User: This nanobody covers a patch of loops and helices on a MIP18 family-like domain-containing protein, including the end of its chain. Residues are numbered sequentially along each chain, not by an antibody scheme.

Target: MASFDITDPNSFLKEQMMETLRLVMDPELHINIIDLGLVYGIEIEAPKKRVKVEMTLSSSYCPMGESIVSAVKNCIEGHYEGYEATVDLVWEPVWSYDSITDEGKRLLGL

Starting nanobody: QVQLQESGGGLVQAGGSLRLSCAASGYDGILYSMAWYRQAPGKEREFVAAIFSGGTTFYADSVKGRFTISRDNAKNTVYLQMNSLKPEDTAVYYCAANILVGGRLVRYWGQGTQVTVSS

Structure prediction before any mutation:
């Protein structure tokens, strides 16, 4: 049972959205972006039904970056009626081996 | 069958450089990734670096900025360029390959090459 953080009124919705984003696959590595550790955070403006997904890519030169960003936006907007999603690509902290979940490492053969 | 042949190890002074090579042969399947691991005496084998078929690389925090993994597209060979070597990098370095065979990922190991960094 997921813990509810009473200091963040959107914590349950953030956890739901993180789980939903497991549907978004990295087209090169063929595993989901959550287990790759590419999503750094989700910020929700609940009254306005807006969400900002803070994430990175495996490289700033990734040719599939626009495809992944579009998939994230479409995934959230398709599963959460009325929400407008934006993706904020960031390069700090630098994505690394330690960003990958234990399941992600297993799936990658690491 | 599948063979991974490491080379390039040796003795080097702290601050120096070495380049390890690993040539893969004899596999029947799709080479998904190649990686380097290392094992110092009395310690568990630890991840160093990996390169995936699409070019994505990963590094352990302890080697970032000092080590670079690369591959030669023509030779089925992966390299580990090790710069700014420290005594704590002393270990046997093992090449590993992950190969997709019939939809399953199978890991193969080389026999290892010794790297010794003197102070």
């Amino acid at each position: 049972m997921a813990s509810f953080d009473i200091t963040d009124p959107n914590s349950f919705l953030k956890e739901q959205m993180m789980e939903t984003l497991r549907l978004v696959m990295d087209p090169e590595l063929h595993i989901n972006i959550i287990d790759l550790g590419l999503v750094y955070g989700i910020e929700i403006e609940a009254p306005k039904k807006r969400v900002k997904v803070e994430m990175t890519l495996s490289s700033s030169y990734c040719p599939m970056g626009e495809s992944i960003v579009s998939a994230v936006k479409n995934c959230i907007e398709g599963h959460y009626e009325g929400y407008e999603a934006t993706v904020d690509l960031v390069w700090e902290p630098v994505w690394s081996y330690d960003s990958i979940t234990d399941e992600g490492k297993r799936l990658l053969g690491l | 069958q599948v063979q991974l042949q490491e080379s390039g190890g040796g003795l080097v002074q702290a601050g120096g450089s070495l380049r390890l090579s690993c040539a893969a042969s004899g596999y029947d399947g799709i080479l998904y990734s190649m990686a380097w691991y290392r094992q110092a005496p009395g310690k568990e084998r630890e991840f160093v670096a990996a390169i995936f078929s699409g070019g994505t690389t990963f590094y352990a925090d302890s080697v970032k900025g000092r080590f670079t993994i690369s591959r030669d597209n023509a030779k089925n060979t992966v390299y580990l360029q090790m710069n700014s070597l420290k005594p704590e990098d002393t270990a046997v370095y093992y090449c590993a390959a992950n190969i997709l065979v019939g939809g399953r990922l199978v890991r193969y190991w080389g026999q290892g090459t010794q790297v010794t960094v003197s102070s």

What holds them together?

Expert: The complexes are computer models, and every binding outcome is predicted from them rather than measured. In the binder's CDR2 loop, Phe52, Thr56 and Phe58 cover a hydrophobic patch made of target Leu29, Trp95, Tyr97, Ile100, Leu108 and Leu110. In CDR3, Asn98 and Arg107 hydrogen-bond to the backbone of target Gly109. Each trial edits the incumbent, the best design so far.

User: Pick the word for binding after asparagine 98 to serine: stronger or weaker?

Expert: Weaker, by prediction. Asn98 rests against target Gly109 and bonds to its backbone. The shorter serine may not reach in this setting, but the variant cannot be placed reliably.

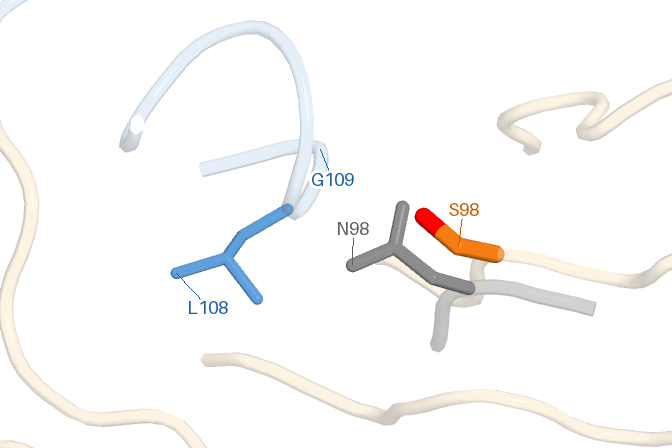
Asparagine 98 to serine near target Leu108 and Gly109, with the old side chain gray, the new orange and the target's residues blue. Each close-up shows one of several predicted models, with close polar atoms joined by dashes; the text follows the consensus of the predictions, so the two can differ.

User: Does leucine 105 to tyrosine make a stronger binder or a weaker one?

Expert: A weaker one is predicted. Leu105, in CDR3, only grazes target Leu107, Leu108 and Gly109. Tyrosine's contacts are uncertain, leaving the cause open.

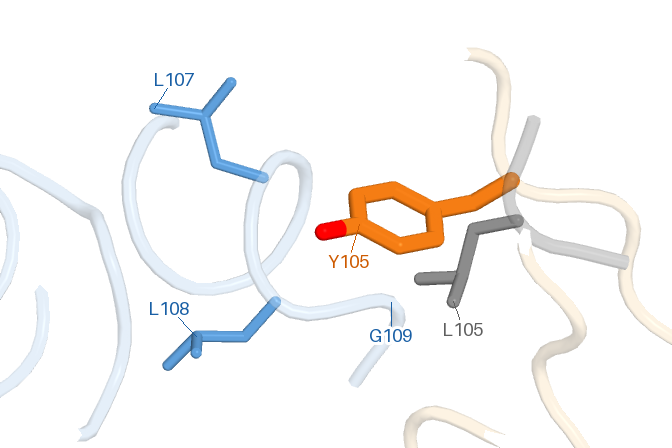
Leucine 105 to tyrosine beside target Leu107, Leu108 and Gly109.

User: Is phenylalanine 52 to lysine better, worse or the same?

Expert: Worse, as modelled. The ring lies against target Leu29, Leu108 and Leu110. Lysine gives no dependable structure; its charge probably suits those leucines poorly.

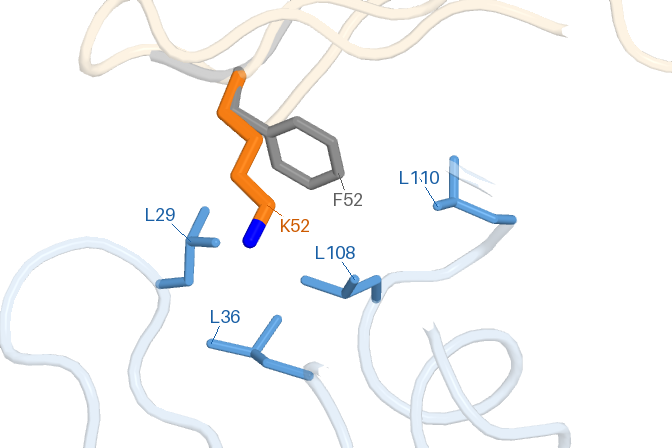
Phenylalanine 52 to lysine, overlaid on the earlier pose, near target Leu29, Leu108 and Leu110.

User: Is the binder improved by leucine 105 to isoleucine?

Expert: It appears not; predicted binding worsens. The variant's placement is unclear, and leucine's light touch on target residues 107 to 109 does not explain why an isomer fares worse.

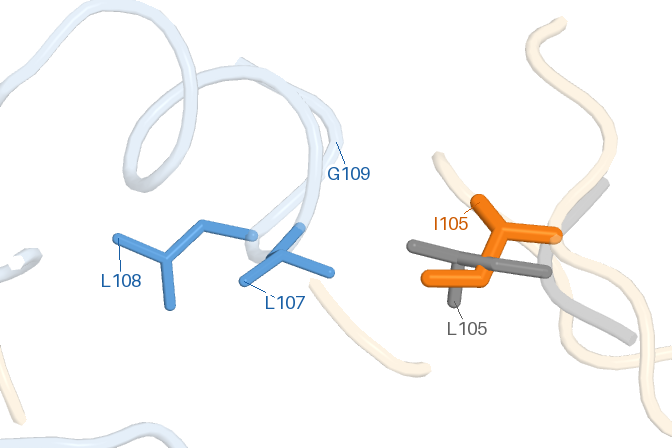
Leucine 105 to isoleucine beside target Leu107, Leu108 and Gly109.

User: Is phenylalanine 52 to valine harmful or helpful?

Expert: Harmful, the prediction says. Valine is hydrophobic but perhaps too short to span the three target leucines that the ring touches. No trustworthy arrangement emerges.

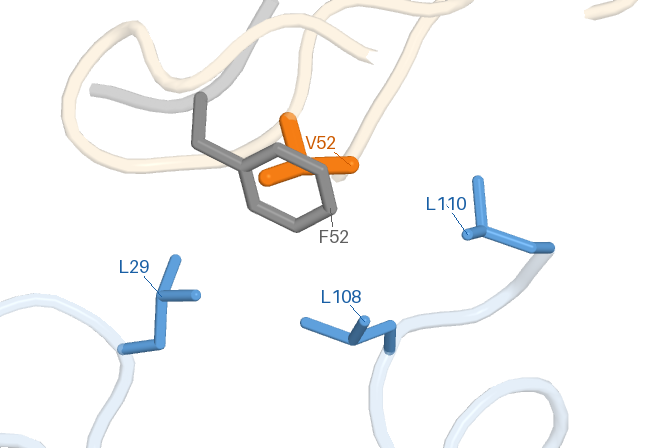
Phenylalanine 52 to valine near target Leu29, Leu108 and Leu110.

User: After phenylalanine 52 to methionine, does the nanobody bind more or less avidly?

Expert: Less avidly, in the models, with the new contacts unresolved. A flexible chain may be a poor substitute for a flat ring against the target's leucines.

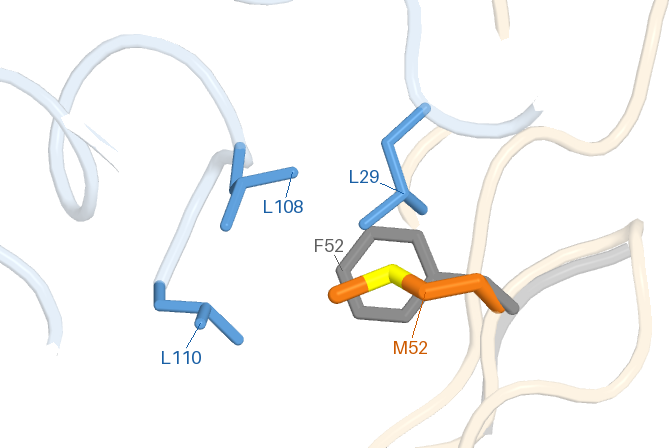
Phenylalanine 52 to methionine, overlaid on the earlier pose, near target Leu29, Leu108 and Leu110.

User: With tyrosine 32 to arginine and threonine 56 to isoleucine together, is binding stronger or weaker?

Expert: Stronger, as computed, and both carry forward. In CDR1, Arg32 keeps tyrosine's hydrogen bond to the target's Leu29 backbone but loses its contact with Leu108. Thr56 bonds to target Glu28 and touches Leu29 and Trp95, whereas Ile56 simply packs against Glu28 and Leu29. Binder Gly55 also loses its bond to Glu28. Neither edit can be credited alone.

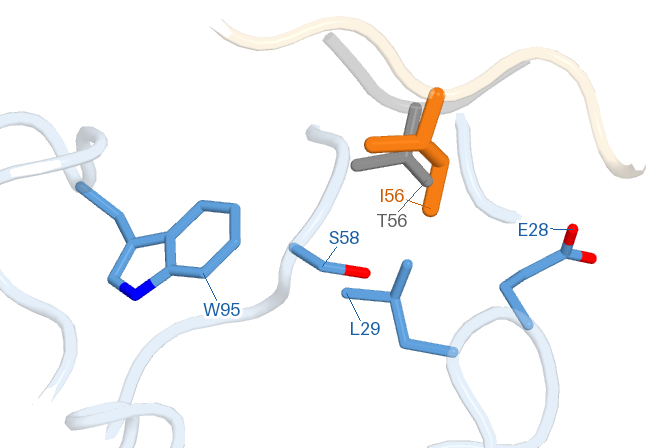
Threonine 56 to isoleucine near target Glu28, Leu29, Ser58 and Trp95.

User: Which describes the phenylalanine 58 to leucine variant: a stronger binder than the incumbent, or a weaker one?

Expert: A stronger one, by prediction, so it takes over. Leu58 still touches target Trp95, Tyr97 and Ile100, exchanging Leu110 for Ser96. Binder Tyr59 gains a backbone-to-backbone hydrogen bond with target Tyr97, Asp61 bonds to target Ser96, and Ile56 reaches target Ser58, although binder Arg32 and Asn98 lose their hydrogen bonds. The smaller side chain may let the neighbouring backbone settle closer.

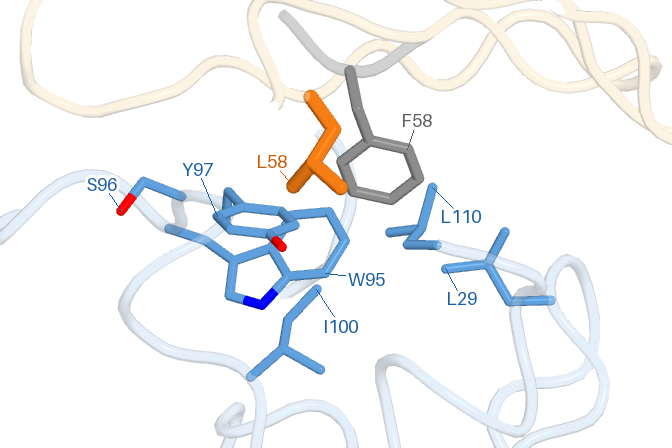
Phenylalanine 58 to leucine near target Trp95, Ser96, Tyr97 and Ile100.

User: Is asparagine 98 to arginine better than the incumbent, worse or the same?

Expert: It is predicted to be worse. Arginine stays against target Gly109 and adds hydrogen bonds to the backbones of Leu108 and Gly109, so the contacts do not explain the decline.

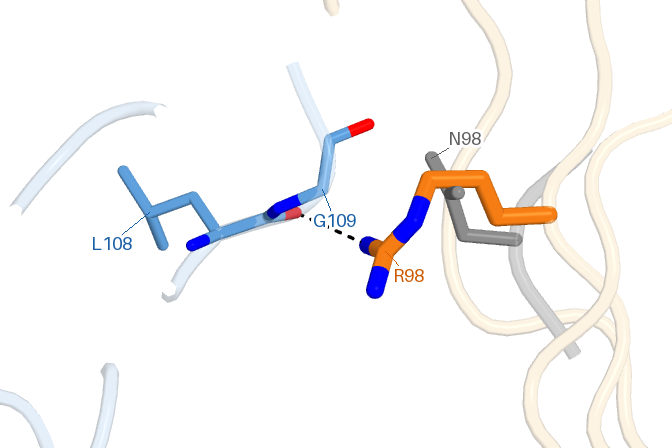
Asparagine 98 to arginine beside target Leu108 and Gly109.

User: Does alanine 50 to leucine improve the binder?

Expert: It appears not; computed binding worsens greatly. Ala50, in CDR2, just brushes target Leu110. There may be no room for leucine, though the variant's geometry is uncertain.

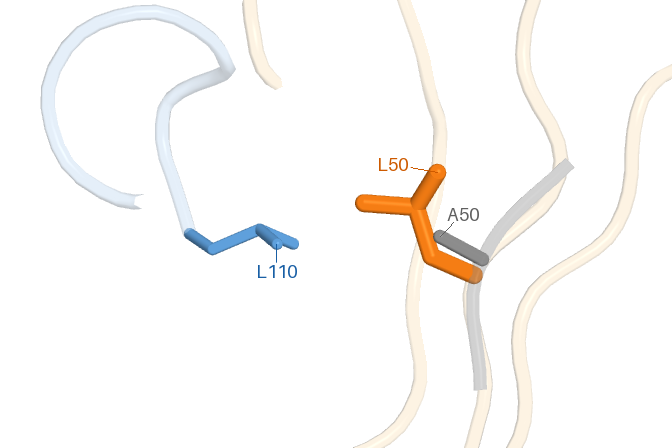
Alanine 50 to leucine beside target Leu110.

User: Is leucine 58 to isoleucine harmful or helpful?

Expert: Neither, apparently; predicted binding is about equal, and the incumbent stays. Isoleucine holds target Trp95, Tyr97 and Ile100 but not Ser96. Binder Asn98 and Arg107 gain bonds to the target's backbone while Asp61 loses contact with target Asp98, changes that may cancel.

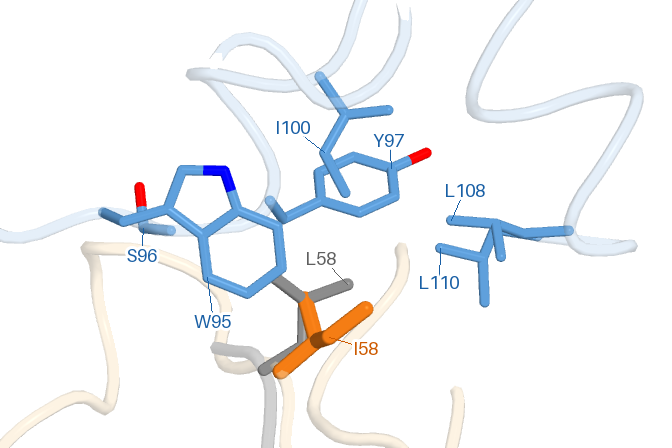
Leucine 58 to isoleucine near target Trp95, Ser96, Tyr97 and Ile100.

User: After leucine 58 to lysine, is binding more or less avid?

Expert: Far less avid, by prediction, with no reliable complex. Leucine nestles against target Trp95, Tyr97 and Ile100, where burying a charge is probably costly.

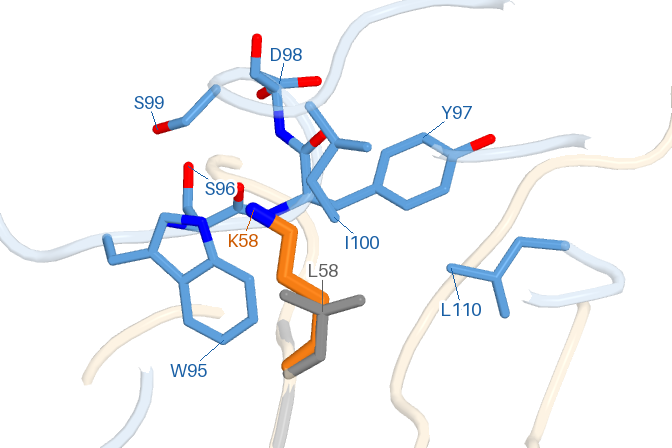
Leucine 58 to lysine, overlaid on the earlier pose, near target Trp95, Tyr97 and Ile100.

User: Pick the word for glycine 54 to asparagine: stronger or weaker?

Expert: Stronger, as modelled, and the edit is kept. Gly54, in CDR2, scarcely meets target Glu28. Asparagine hydrogen-bonds to that residue's backbone, plausibly adding an anchor beside the hydrophobic patch.

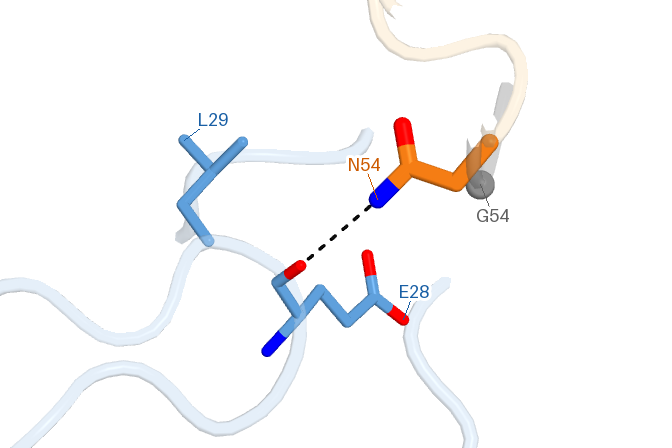
Glycine 54 to asparagine beside target Glu28 and Leu29.

User: Does phenylalanine 52 to leucine give a stronger binder or a weaker one?

Expert: A much weaker one is predicted. Both side chains touch target Leu29 and Leu108, but the surroundings shift. Binder Asn54 trades its bond to target Glu28 for packing, Ile56 leaves Glu28, and Phe47 leaves target Leu110. New bonds from binder Arg32 and Ser33 to the target's backbone apparently cannot compensate.

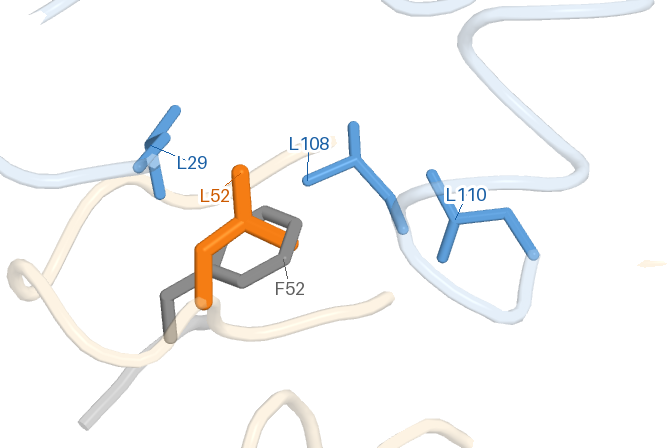
Phenylalanine 52 to leucine near target Leu29, Leu108 and Leu110.

User: On this incumbent, is asparagine 98 to serine better, worse or the same?

Expert: Better, by prediction, and it carries forward. Asn98 now only skims target Gly109, whereas serine hydrogen-bonds to its backbone. The same edit hurts the starting design, so the intervening changes may have repositioned CDR3.

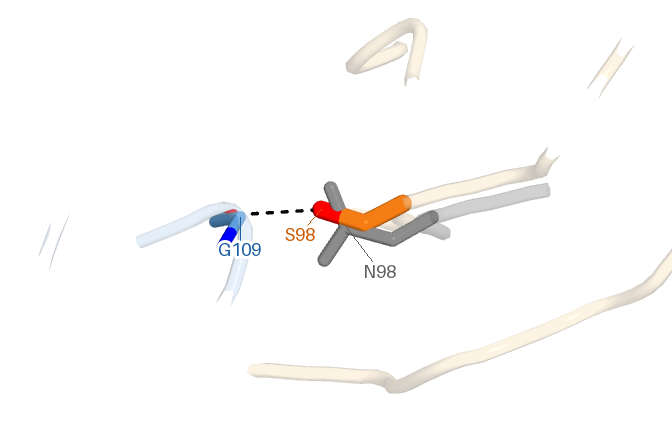
Asparagine 98 to serine beside target Gly109.

User: Is the binder improved by valine 106 to isoleucine?

Expert: It appears not; modelled binding is about the same, so valine stays. Neither side chain at this CDR3 position makes lasting contact with the target.

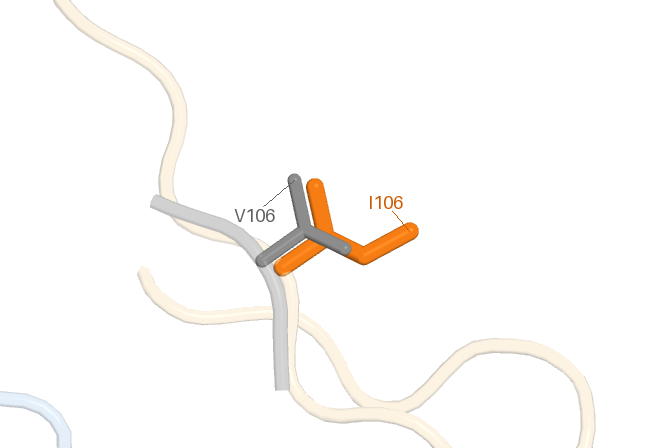
Valine 106 to isoleucine, with no target residue close enough to draw.

User: Is isoleucine 56 to aspartate harmful or helpful?

Expert: Very harmful, in the models. Isoleucine lies against target Glu28, Leu29 and Trp95. Aspartate bonds to target Ser58 but puts a negative charge near Glu28, probably repelling it. Binder Asn54 loses its bond to Glu28, and Phe52 parts from target Leu29.

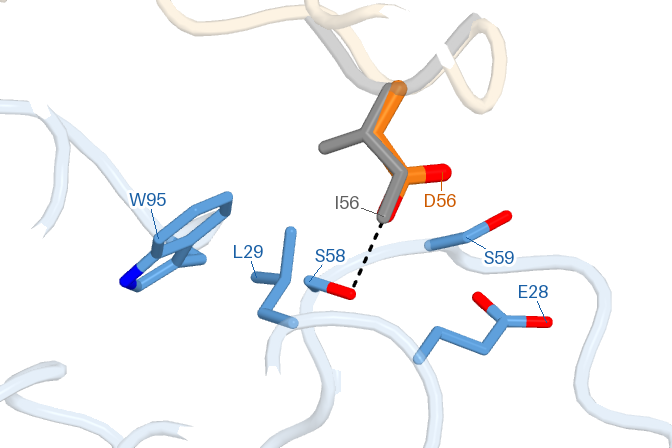
Isoleucine 56 to aspartate near target Glu28, Leu29, Ser58 and Trp95.

User: After leucine 58 to tryptophan, does the nanobody bind more or less avidly?

Expert: Far less avidly, as computed. The double ring may be too bulky for leucine's place against target Trp95, Ser96, Tyr97 and Ile100, though its own contacts are unresolved.

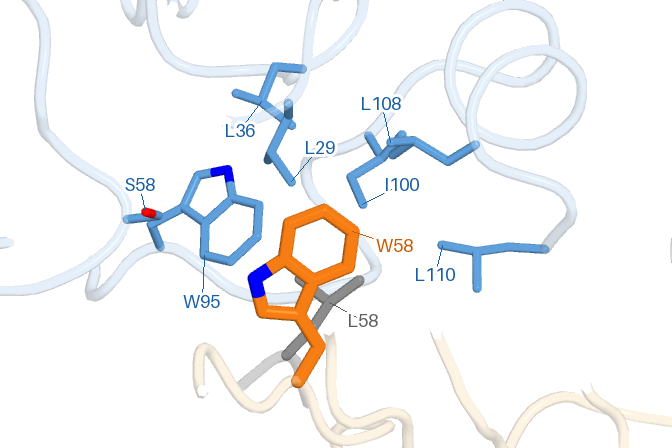
Leucine 58 to tryptophan near target Leu29, Trp95, Ile100 and Leu110.

User: With arginine 107 to tyrosine, is binding stronger or weaker?

Expert: Much weaker, by prediction. Arg107 now hydrogen-bonds to the backbone of target Leu110, while tyrosine merely leans on Gly109. Binder Ser98 loses its bond to Gly109 too, suggesting that arginine helps hold CDR3 in place.

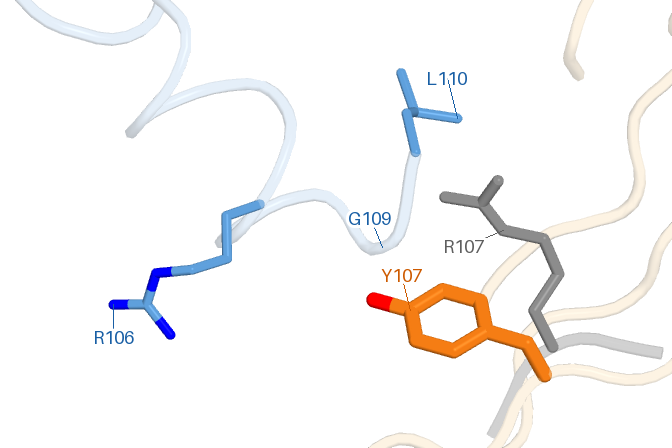
Arginine 107 to tyrosine near target Arg106, Gly109 and Leu110.

User: Which design is best overall?

Expert: The incumbent with Arg32, Asn54, Ile56, Leu58 and Ser98. It is predicted to bind far better than the start, with moderate confidence in its modelled interface.

Its sequence: QVQLQESGGGLVQAGGSLRLSCAASGYDGILRSMAWYRQAPGKEREFVAAIFSNGITLYADSVKGRFTISRDNAKNTVYLQMNSLKPEDTAVYYCAASILVGGRLVRYWGQGTQVTVSS

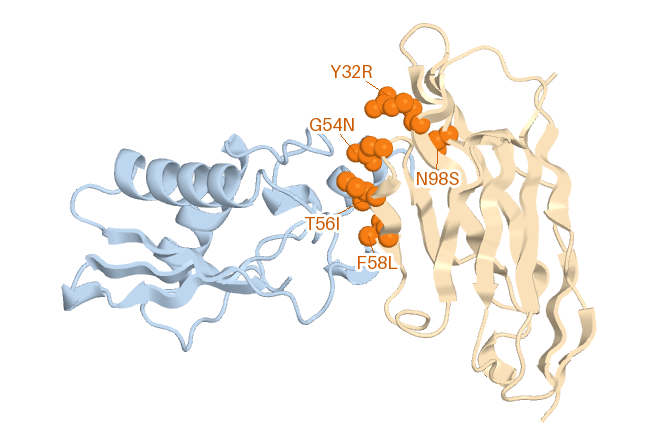
The whole final complex, target pale blue and binder pale orange, with side chains that differ from the start as orange spheres.

User: What does this target want from a binder?

Expert: The predictions favor a well-fitted hydrophobic core in CDR2. Phe52, against target Leu29 and Leu108, beats every replacement tried. Leucine or isoleucine at 58 suits target Trp95, Tyr97 and Ile100. Ile56 fits beside target Glu28 and Leu29, though its benefit cannot be separated from that of binder Arg32.

Around that core, they favor hydrogen bonds to the target's backbone: from binder Asn54 to Glu28, Tyr59 to Tyr97, Arg107 to Leu110 and, with the other edits present, Ser98 to Gly109. The framework contributes too, with Phe47 against target Tyr97 and Leu110, and Asp61 and Lys64 around target Ser96.

In the binder, they disfavor lysine at 52 or 58, aspartate at 56, bulky replacements at 50, 58 or 98, tyrosine at 107, and tyrosine or isoleucine in place of Leu105.